# Mutating a nanobody against a Spirochaetia metal-sulfur cluster biosynthetic enzyme

Target, a metal-sulfur cluster biosynthetic enzyme from Spirochaetia (possibly one domain of it): MSDETQNPQIDASAEPSAPESAPASGSTEASGPSAPGSQTETIDQIWKEIGTVADPEIGIAITELGLVYDVQLDGDRALVTMTLTSMGCPVGPQIQTAVHGACLRVEGIEDAEVEIVFSPPWNPREMASEEAQMMLGIY

Starting nanobody, numbered sequentially along the chain: QVQLQESGGGLVQAGGSLRLSCAASGSNIEFYNVGWYRQAPGKQRELVAVIRFRGPDYADSVKGRFTISRDNAKNTVYLQMDSLRPEDTAVYYCNAEPIARPSLDYWGQGTQVTVSS

All structures and binding effects here are computed predictions, not experimental measurements.

## Trial 1: Pro102Leu

What Pro102Leu did, basically, was leave predicted binding about as it was. The CDR3 proline had no consistent contact with the target, whereas leucine lay against target Thr63, Glu64, Ala128 and Ser129. The nanobody also docked differently, so these contacts were not simply added to an unchanged interface. The starting design remained the parent, the best design so far on which each trial was built.

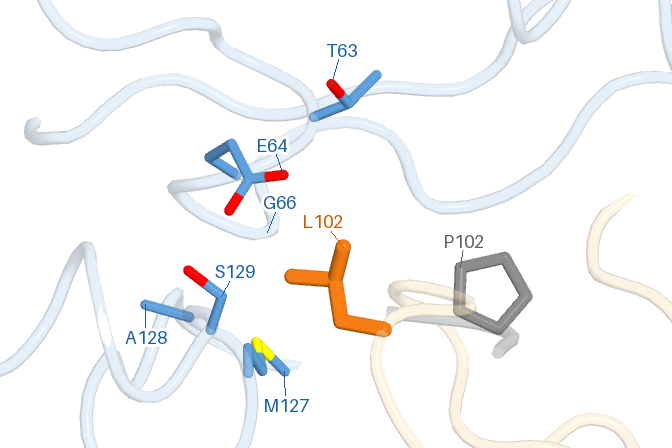
Pro102Leu near target Thr63, Glu64, Ala128 and Ser129, overlaid in the new pose, with the old side chain gray, the new one orange and target residues blue. Here and below, any dashes link polar atoms that lie close in one sampled model; the text goes by what most predictions agree on, which may be fewer bonds.

## Trial 2: Glu30Phe

With Glu30Phe, predicted binding more or less stayed put. The CDR1 glutamate had only grazed target Pro120, while phenylalanine rested on both Pro120 and Pro121, again in a different binding orientation. Aromatic rings often pair well with proline, but this pairing brought no clear advantage, and the mutation was not kept.

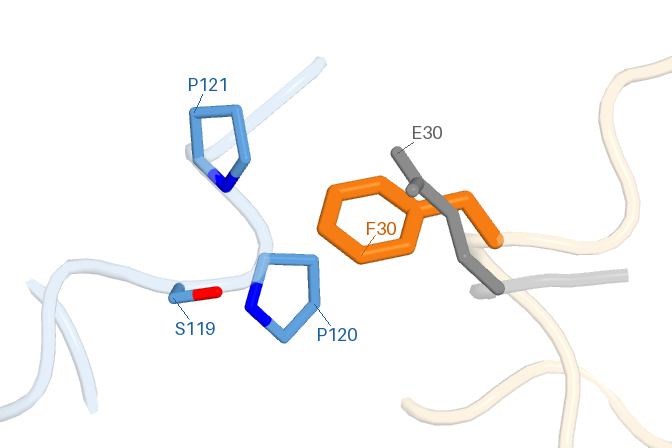
Glu30Phe beside target Ser119, Pro120 and Pro121.

## Trial 3: Phe31Trp/Ile99Met

Predicted binding for the Phe31Trp/Ile99Met variant was stronger than for the parent. In CDR1, tryptophan kept the phenylalanine's contacts with target Pro120, Glu126 and Met127 and extended to Asn123. In CDR3, methionine kept the isoleucine's contact with target Tyr69 and also reached Pro120.

As the nanobody resettled, its Arg54 met target Leu79, and its Arg101 touched target Ala128 and hydrogen-bonded to the Glu126 backbone, although binder Ala100 left target Tyr69 and Met127. Fuller coverage around the target's Pro120 loop may have helped, but the trial could not separate the two mutations. Both entered the new parent.

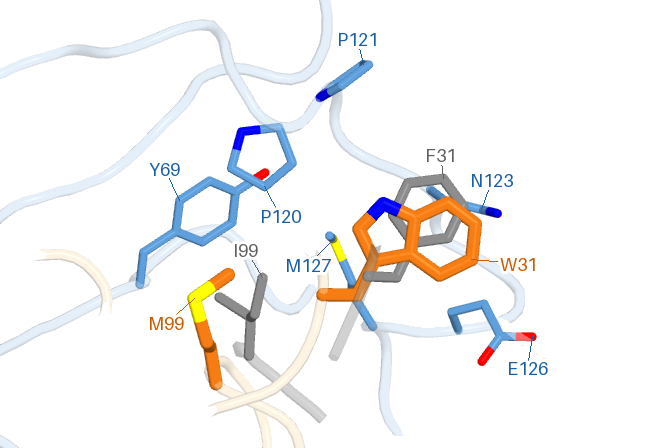
Phe31Trp/Ile99Met with target Tyr69, Pro120, Asn123, Glu126 and Met127.

## Trial 4: Asp105Gln

The expected effect of Asp105Gln on affinity was negligible. The CDR3 aspartate had no regular partner on the target, and glutamine only brushed target Ser25. Binder Met99 lost target Pro120, and binder Arg101 lost its hydrogen bonds to the target's Glu126 and Met127 backbone, without evident cost. The parent was retained.

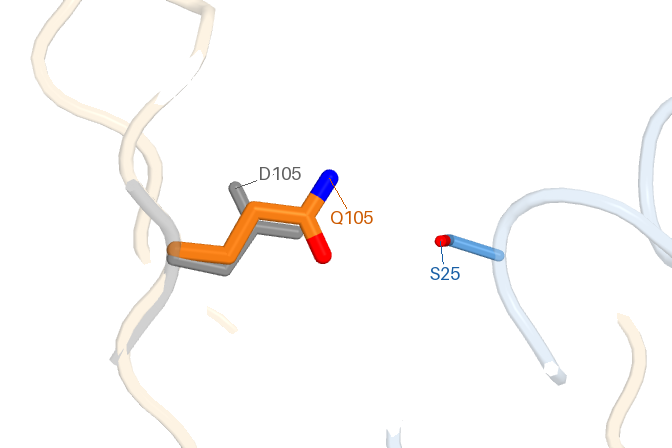
Asp105Gln near target Ser25, overlaid in the new pose.

## Trial 5: Ser27Asn

What Ser27Asn produced was weaker predicted binding. Both side chains at this CDR1 position hydrogen-bonded to target Glu126, but the nanobody moved. Its Ala100 regained target Met127, while its Arg54 lost a salt bridge to target Asp70 and its Arg101 lost hydrogen bonds to the target's Glu126 and Met127 backbone. Accommodating the larger side chain may have strained contacts elsewhere. Serine stayed.

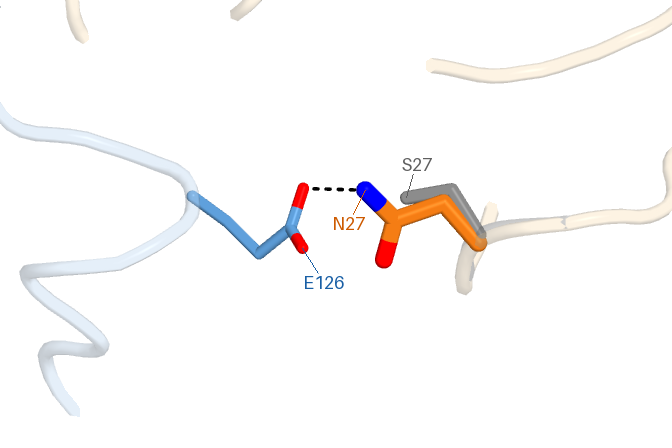
Ser27Asn beside target Glu126, overlaid in the new pose.

## Trial 6: Glu30Leu/Trp31Asn

Incorporating Glu30Leu/Trp31Asn was predicted to reduce affinity sharply. In the parent, Glu30 touched target Pro120, and Trp31 spanned target Pro120, Asn123, Glu126 and Met127. The variant could not be placed reliably, so its contacts were unknown. Replacing a broad ring with a small polar amide was a plausible cause, though the leucine may have contributed. Both mutations were discarded.

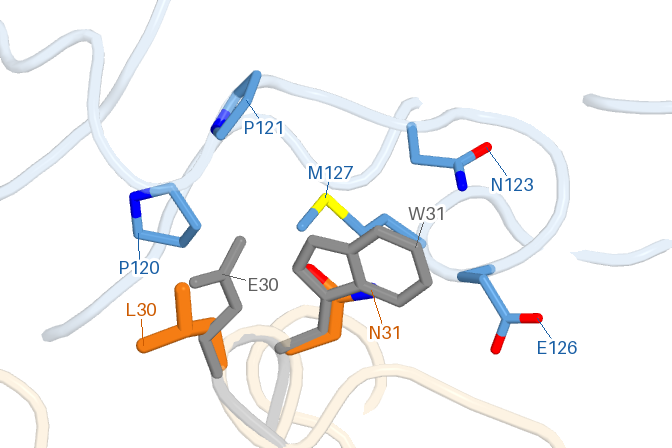
Glu30Leu/Trp31Asn laid onto the parent's pose, near target Pro120, Asn123, Glu126 and Met127.

## Trial 7: Ser27Asp/Arg54Met

What Ser27Asp/Arg54Met did was reduce predicted binding. Aspartate replaced the serine's hydrogen bond with a negative charge close to target Glu126, itself negative. In CDR2, methionine gave up the arginine's salt bridge to target Asp70 and hydrogen bond to Thr81. It still touched target Gln72 and Leu79, lay against Asp70 and Val80, and made a backbone hydrogen bond with Asp70. Either mutation could have worsened the charge match with this acidic surface, and neither was kept.

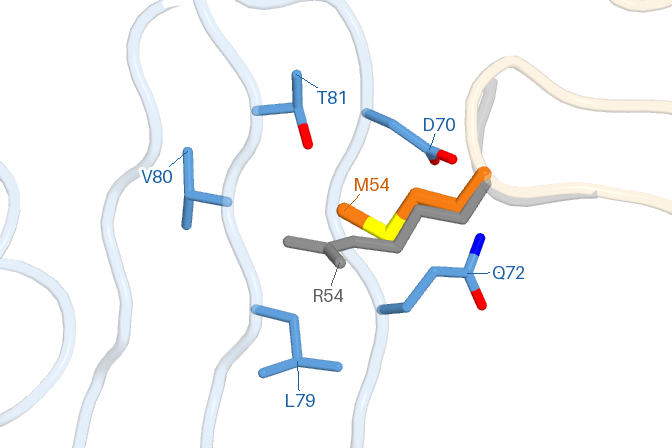
Arg54Met among target Asp70, Gln72, Leu79, Val80 and Thr81, overlaid in the new pose.

## Trial 8: Tyr32Gln

With Tyr32Gln, predicted binding went down. The CDR1 tyrosine had only skimmed target Glu126, and glutamine found no lasting partner. Binder Trp31 gained a hydrogen bond to the target's Pro121 backbone, but binder Arg54, Met99 and Arg101 lost their respective contacts with target Leu79, Pro120 and the Glu126 backbone. The tyrosine, which was retained, may have mattered mainly by supporting the binding loops.

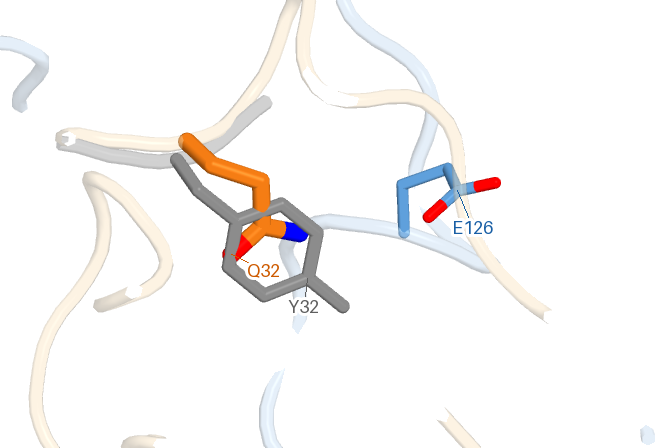
Tyr32Gln near target Glu126, overlaid in the new pose.

## Trial 9: Gly26Ala/Ser27Met

The Gly26Ala/Ser27Met variant seemed, in the prediction, to bind less strongly than the parent. Neither residue at position 26 engaged the target, and methionine lost the serine's hydrogen bond to target Glu126 without replacing it. Elsewhere, the changes resembled those of trial 8, with binder Arg54 and Met99 leaving target Leu79 and Pro120. The lost hydrogen bond or a less flexible CDR1 could have been responsible. The parent was unchanged.

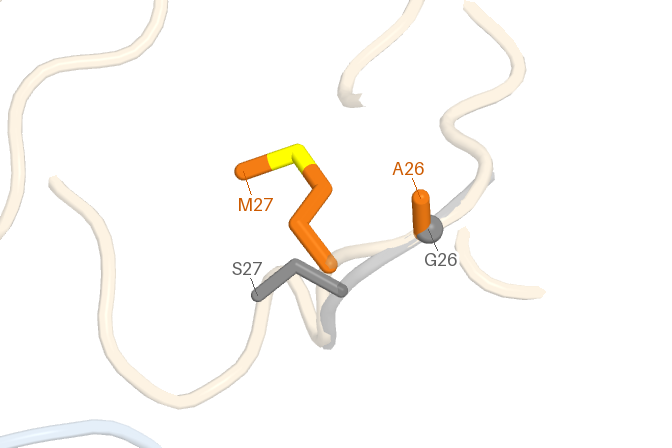
Gly26Ala/Ser27Met overlaid in the new pose, with no target residue close enough to draw.

## Trial 10: Ala100Thr

The predicted effect of Ala100Thr on affinity was beneficial. In CDR3, alanine had touched only target Gly66. With the nanobody in a different orientation, threonine contacted target Gly66, Tyr69 and Met127 and hydrogen-bonded to the Met127 backbone. Its methyl and hydroxyl groups probably suited a site offering both nonpolar surface and exposed backbone. This variant became the parent.

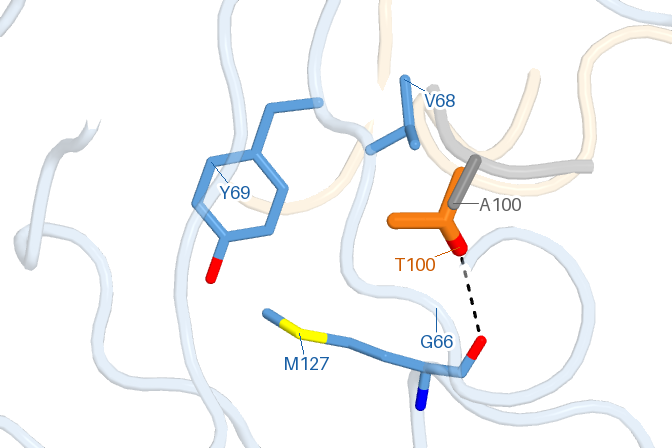
Ala100Thr among target Gly66, Val68, Tyr69 and Met127, overlaid in the new pose.

## Trial 11: Phe53Leu/Met99Asp

What Phe53Leu/Met99Asp produced was much weaker predicted binding. The CDR2 phenylalanine had covered target Tyr69, Asp70, Thr81, Val117 and Pro120, while the methionine lay against Tyr69 and Pro120. No dependable arrangement emerged for the variant. A charge against those two target rings would probably be costly, but the smaller leucine could also have contributed. Both mutations were dropped.

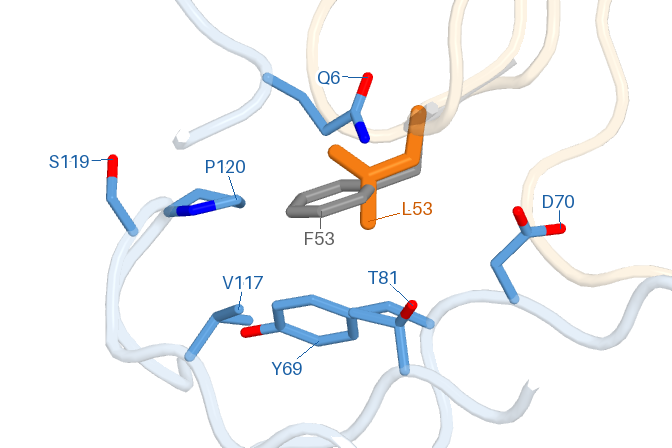
Phe53Leu laid onto the parent's pose, near target Tyr69, Asp70, Thr81, Val117 and Pro120.

## Trial 12: Ser103Gly

Incorporating Ser103Gly was predicted to boost affinity. Neither residue at this CDR3 position made a persistent contact with the target, and binder Glu30 slipped off target Pro120 as the complex adjusted. The contacts did not explain the gain, though glycine's backbone freedom may have let the loop settle more comfortably. The mutation was carried forward.

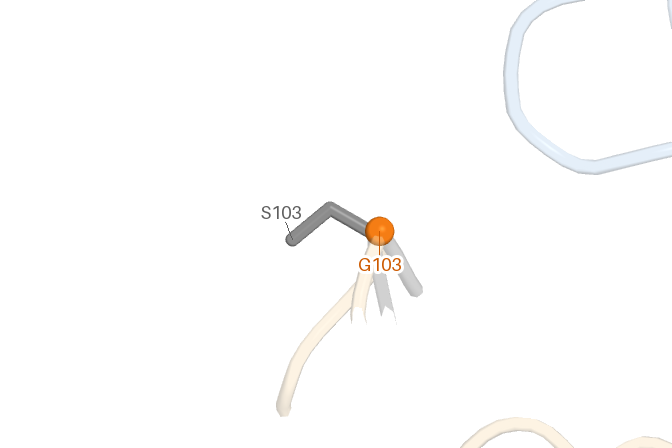
Ser103Gly, with no target residue close enough to draw.

## Trial 13: Phe53Ile

What Phe53Ile did was boost predicted binding. Isoleucine kept the contacts with target Tyr69, Asp70 and Thr81 but gave up Val117 and Pro120. Around it, binder Glu30 returned to target Pro120, binder Arg52 reached target Gln72, and binder Arg54 traded target Gln72 for Leu79. A compact, branched side chain may have let its neighbors sit better against the target's strands, even while touching less itself. The variant became the parent.

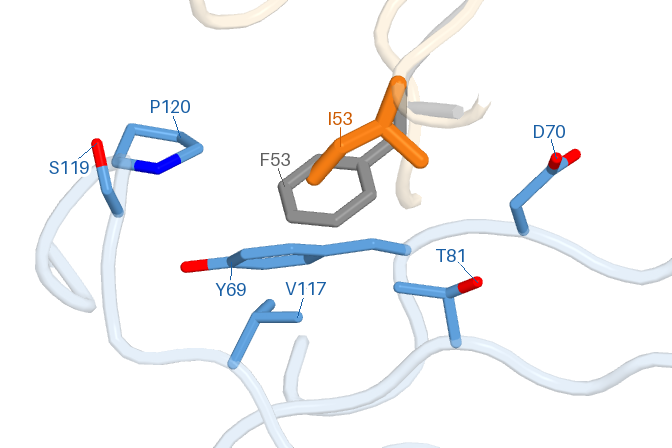
Phe53Ile near target Tyr69, Asp70, Thr81, Val117 and Pro120, overlaid in the new pose.

## Trial 14: Ile53Arg

With Ile53Arg, predicted binding fell steeply. Arginine still touched target Tyr69 and Thr81, reached Val117 and hydrogen-bonded to the Ser119 backbone, but it left Asp70. Binder Arg52 lost both its salt bridge to target Asp70 and its contact with Gln72, and binder Arg101 lost a hydrogen bond to the target's Ala128 backbone. A long, charged side chain between binder Arg52 and Arg54 probably disrupted a site better suited to a nonpolar one. Isoleucine stayed.

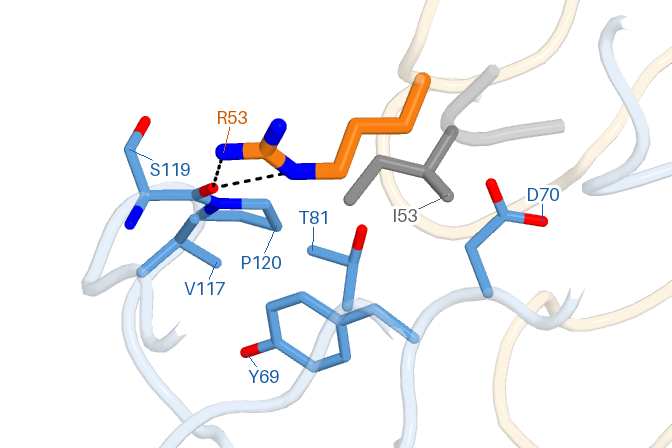
Ile53Arg with target Tyr69, Asp70, Thr81, Val117 and Ser119.

## Trial 15: Trp31Ile

Predicted binding strength for the Trp31Ile variant seemed level with the parent's. Isoleucine preserved the contacts with target Pro120, Glu126 and Met127 and lost Asn123. This suggested that nonpolar bulk mattered more here than an aromatic ring, and cautioned against crediting tryptophan alone for trial 3. With no clear gain, the parent kept Trp31.

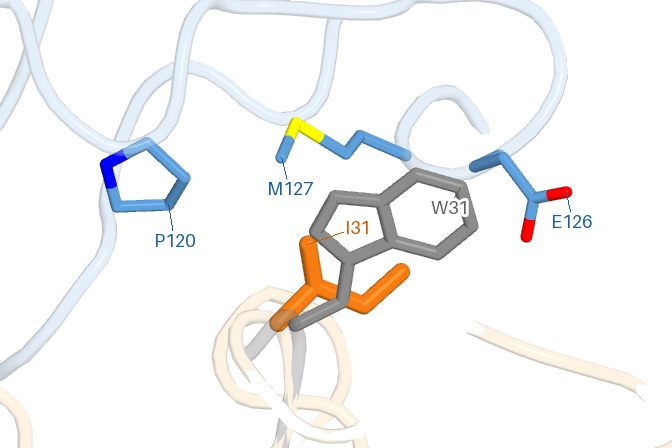
Trp31Ile against target Pro120, Glu126 and Met127, overlaid in the new pose.

## Trial 16: Tyr58Asp

Little effect on affinity was expected from Tyr58Asp. The CDR2 tyrosine lightly touched target Gly32 and Pro33, and aspartate grazed only Pro33. Binder Arg101 lost its hydrogen bond to the target's Ala128 backbone without apparent penalty. Position 58 was probably too peripheral for even this large chemical change to matter, and the mutation was not adopted.

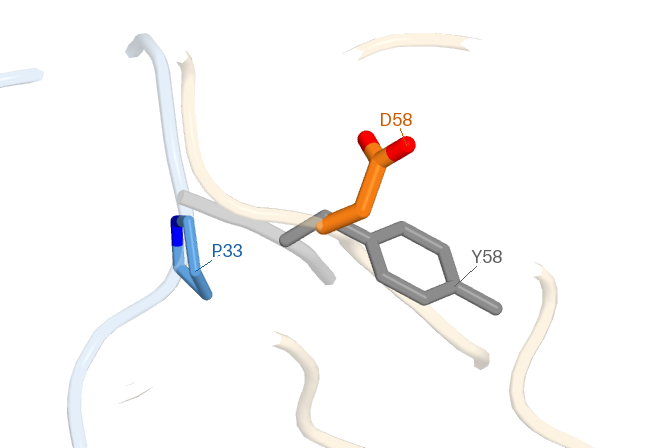
Tyr58Asp beside target Pro33.

## Trial 17: Arg52Asn

What Arg52Asn produced was weaker modelled binding. The CDR2 arginine had formed a salt bridge with target Asp70, hydrogen-bonded to the Ala35 backbone and leaned on Gln72. The shorter, neutral asparagine kept only a glancing contact with Gln72. Binder Arg54 took over target Asp70 and Gln72 but abandoned its salt bridge to Glu115. One arginine apparently could not serve both acidic residues in this arrangement, and Arg52 was retained.

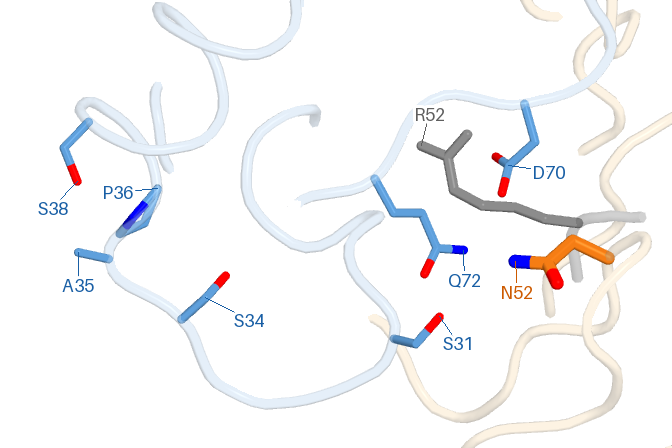
Arg52Asn near target Ala35, Pro36, Asp70 and Gln72.

## Trial 18: Met99Arg

Incorporating Met99Arg was predicted to reduce affinity greatly. Arginine stayed against target Tyr69 but lost the methionine's contact with Pro120. Binder Arg54 gained a hydrogen bond to the target's Val80 backbone, while binder Asp57 left target Pro33. These modest changes hardly explained so large a drop, but placing a charge in nonpolar surroundings could have, consistent with the aspartate in trial 11. Methionine stayed.

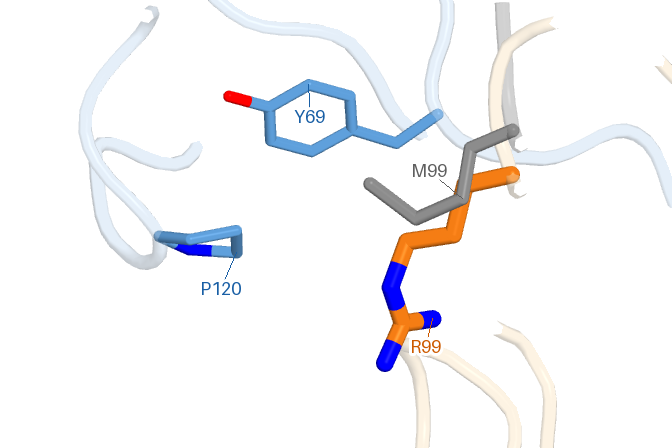
Met99Arg beside target Tyr69 and Pro120.

## The final design

The best design was the variant from trial 13, carrying Phe31Trp/Phe53Ile/Ile99Met/Ala100Thr/Ser103Gly. It was predicted to bind far better than the starting nanobody, with a confidently modelled interface.

Final sequence: QVQLQESGGGLVQAGGSLRLSCAASGSNIEWYNVGWYRQAPGKQRELVAVIRIRGPDYADSVKGRFTISRDNAKNTVYLQMDSLRPEDTAVYYCNAEPMTRPGLDYWGQGTQVTVSS

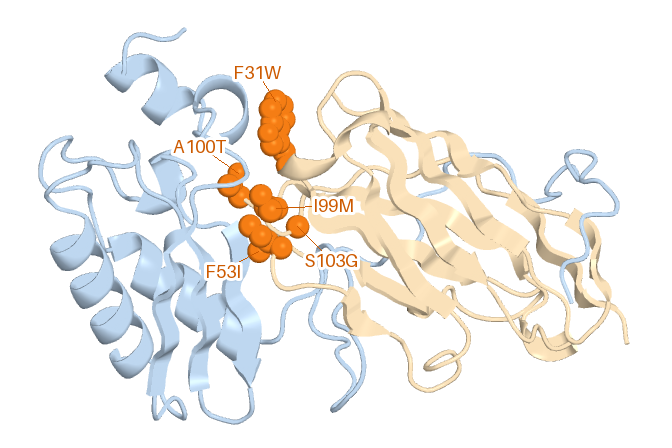
The final complex, with the target pale blue, the binder pale orange and side chains that differ from the start as orange spheres.

## What this target wants from a binder

The predictions favored nonpolar side chains around target Tyr69, Pro120 and Met127: tryptophan or isoleucine at binder position 31, isoleucine over phenylalanine at 53, and methionine at 99. Beside them, binder Thr100 combined close fit with a hydrogen bond to the target's backbone. Positive charge was favored where it had an acidic partner, with binder Arg52 at target Asp70 and, less directly tested, binder Arg54 at target Glu115. The binder's Tyr37, Leu47, Val50, Asp57, Ala59 and Glu97 also met the target loop from Pro33 to Gly37, but their importance was untested.

Binder Ser27, Tyr32 and Gly103 were preferred over the alternatives tried, the last two despite little or no direct contact. The substitutions tried alone at binder positions 30, 58, 102 and 105 made little difference. The predictions argued most strongly against arginine at binder position 53 or 99. Evidence from paired mutations also counseled against asparagine at 31, aspartate at 99, and an acidic residue at 27 facing target Glu126.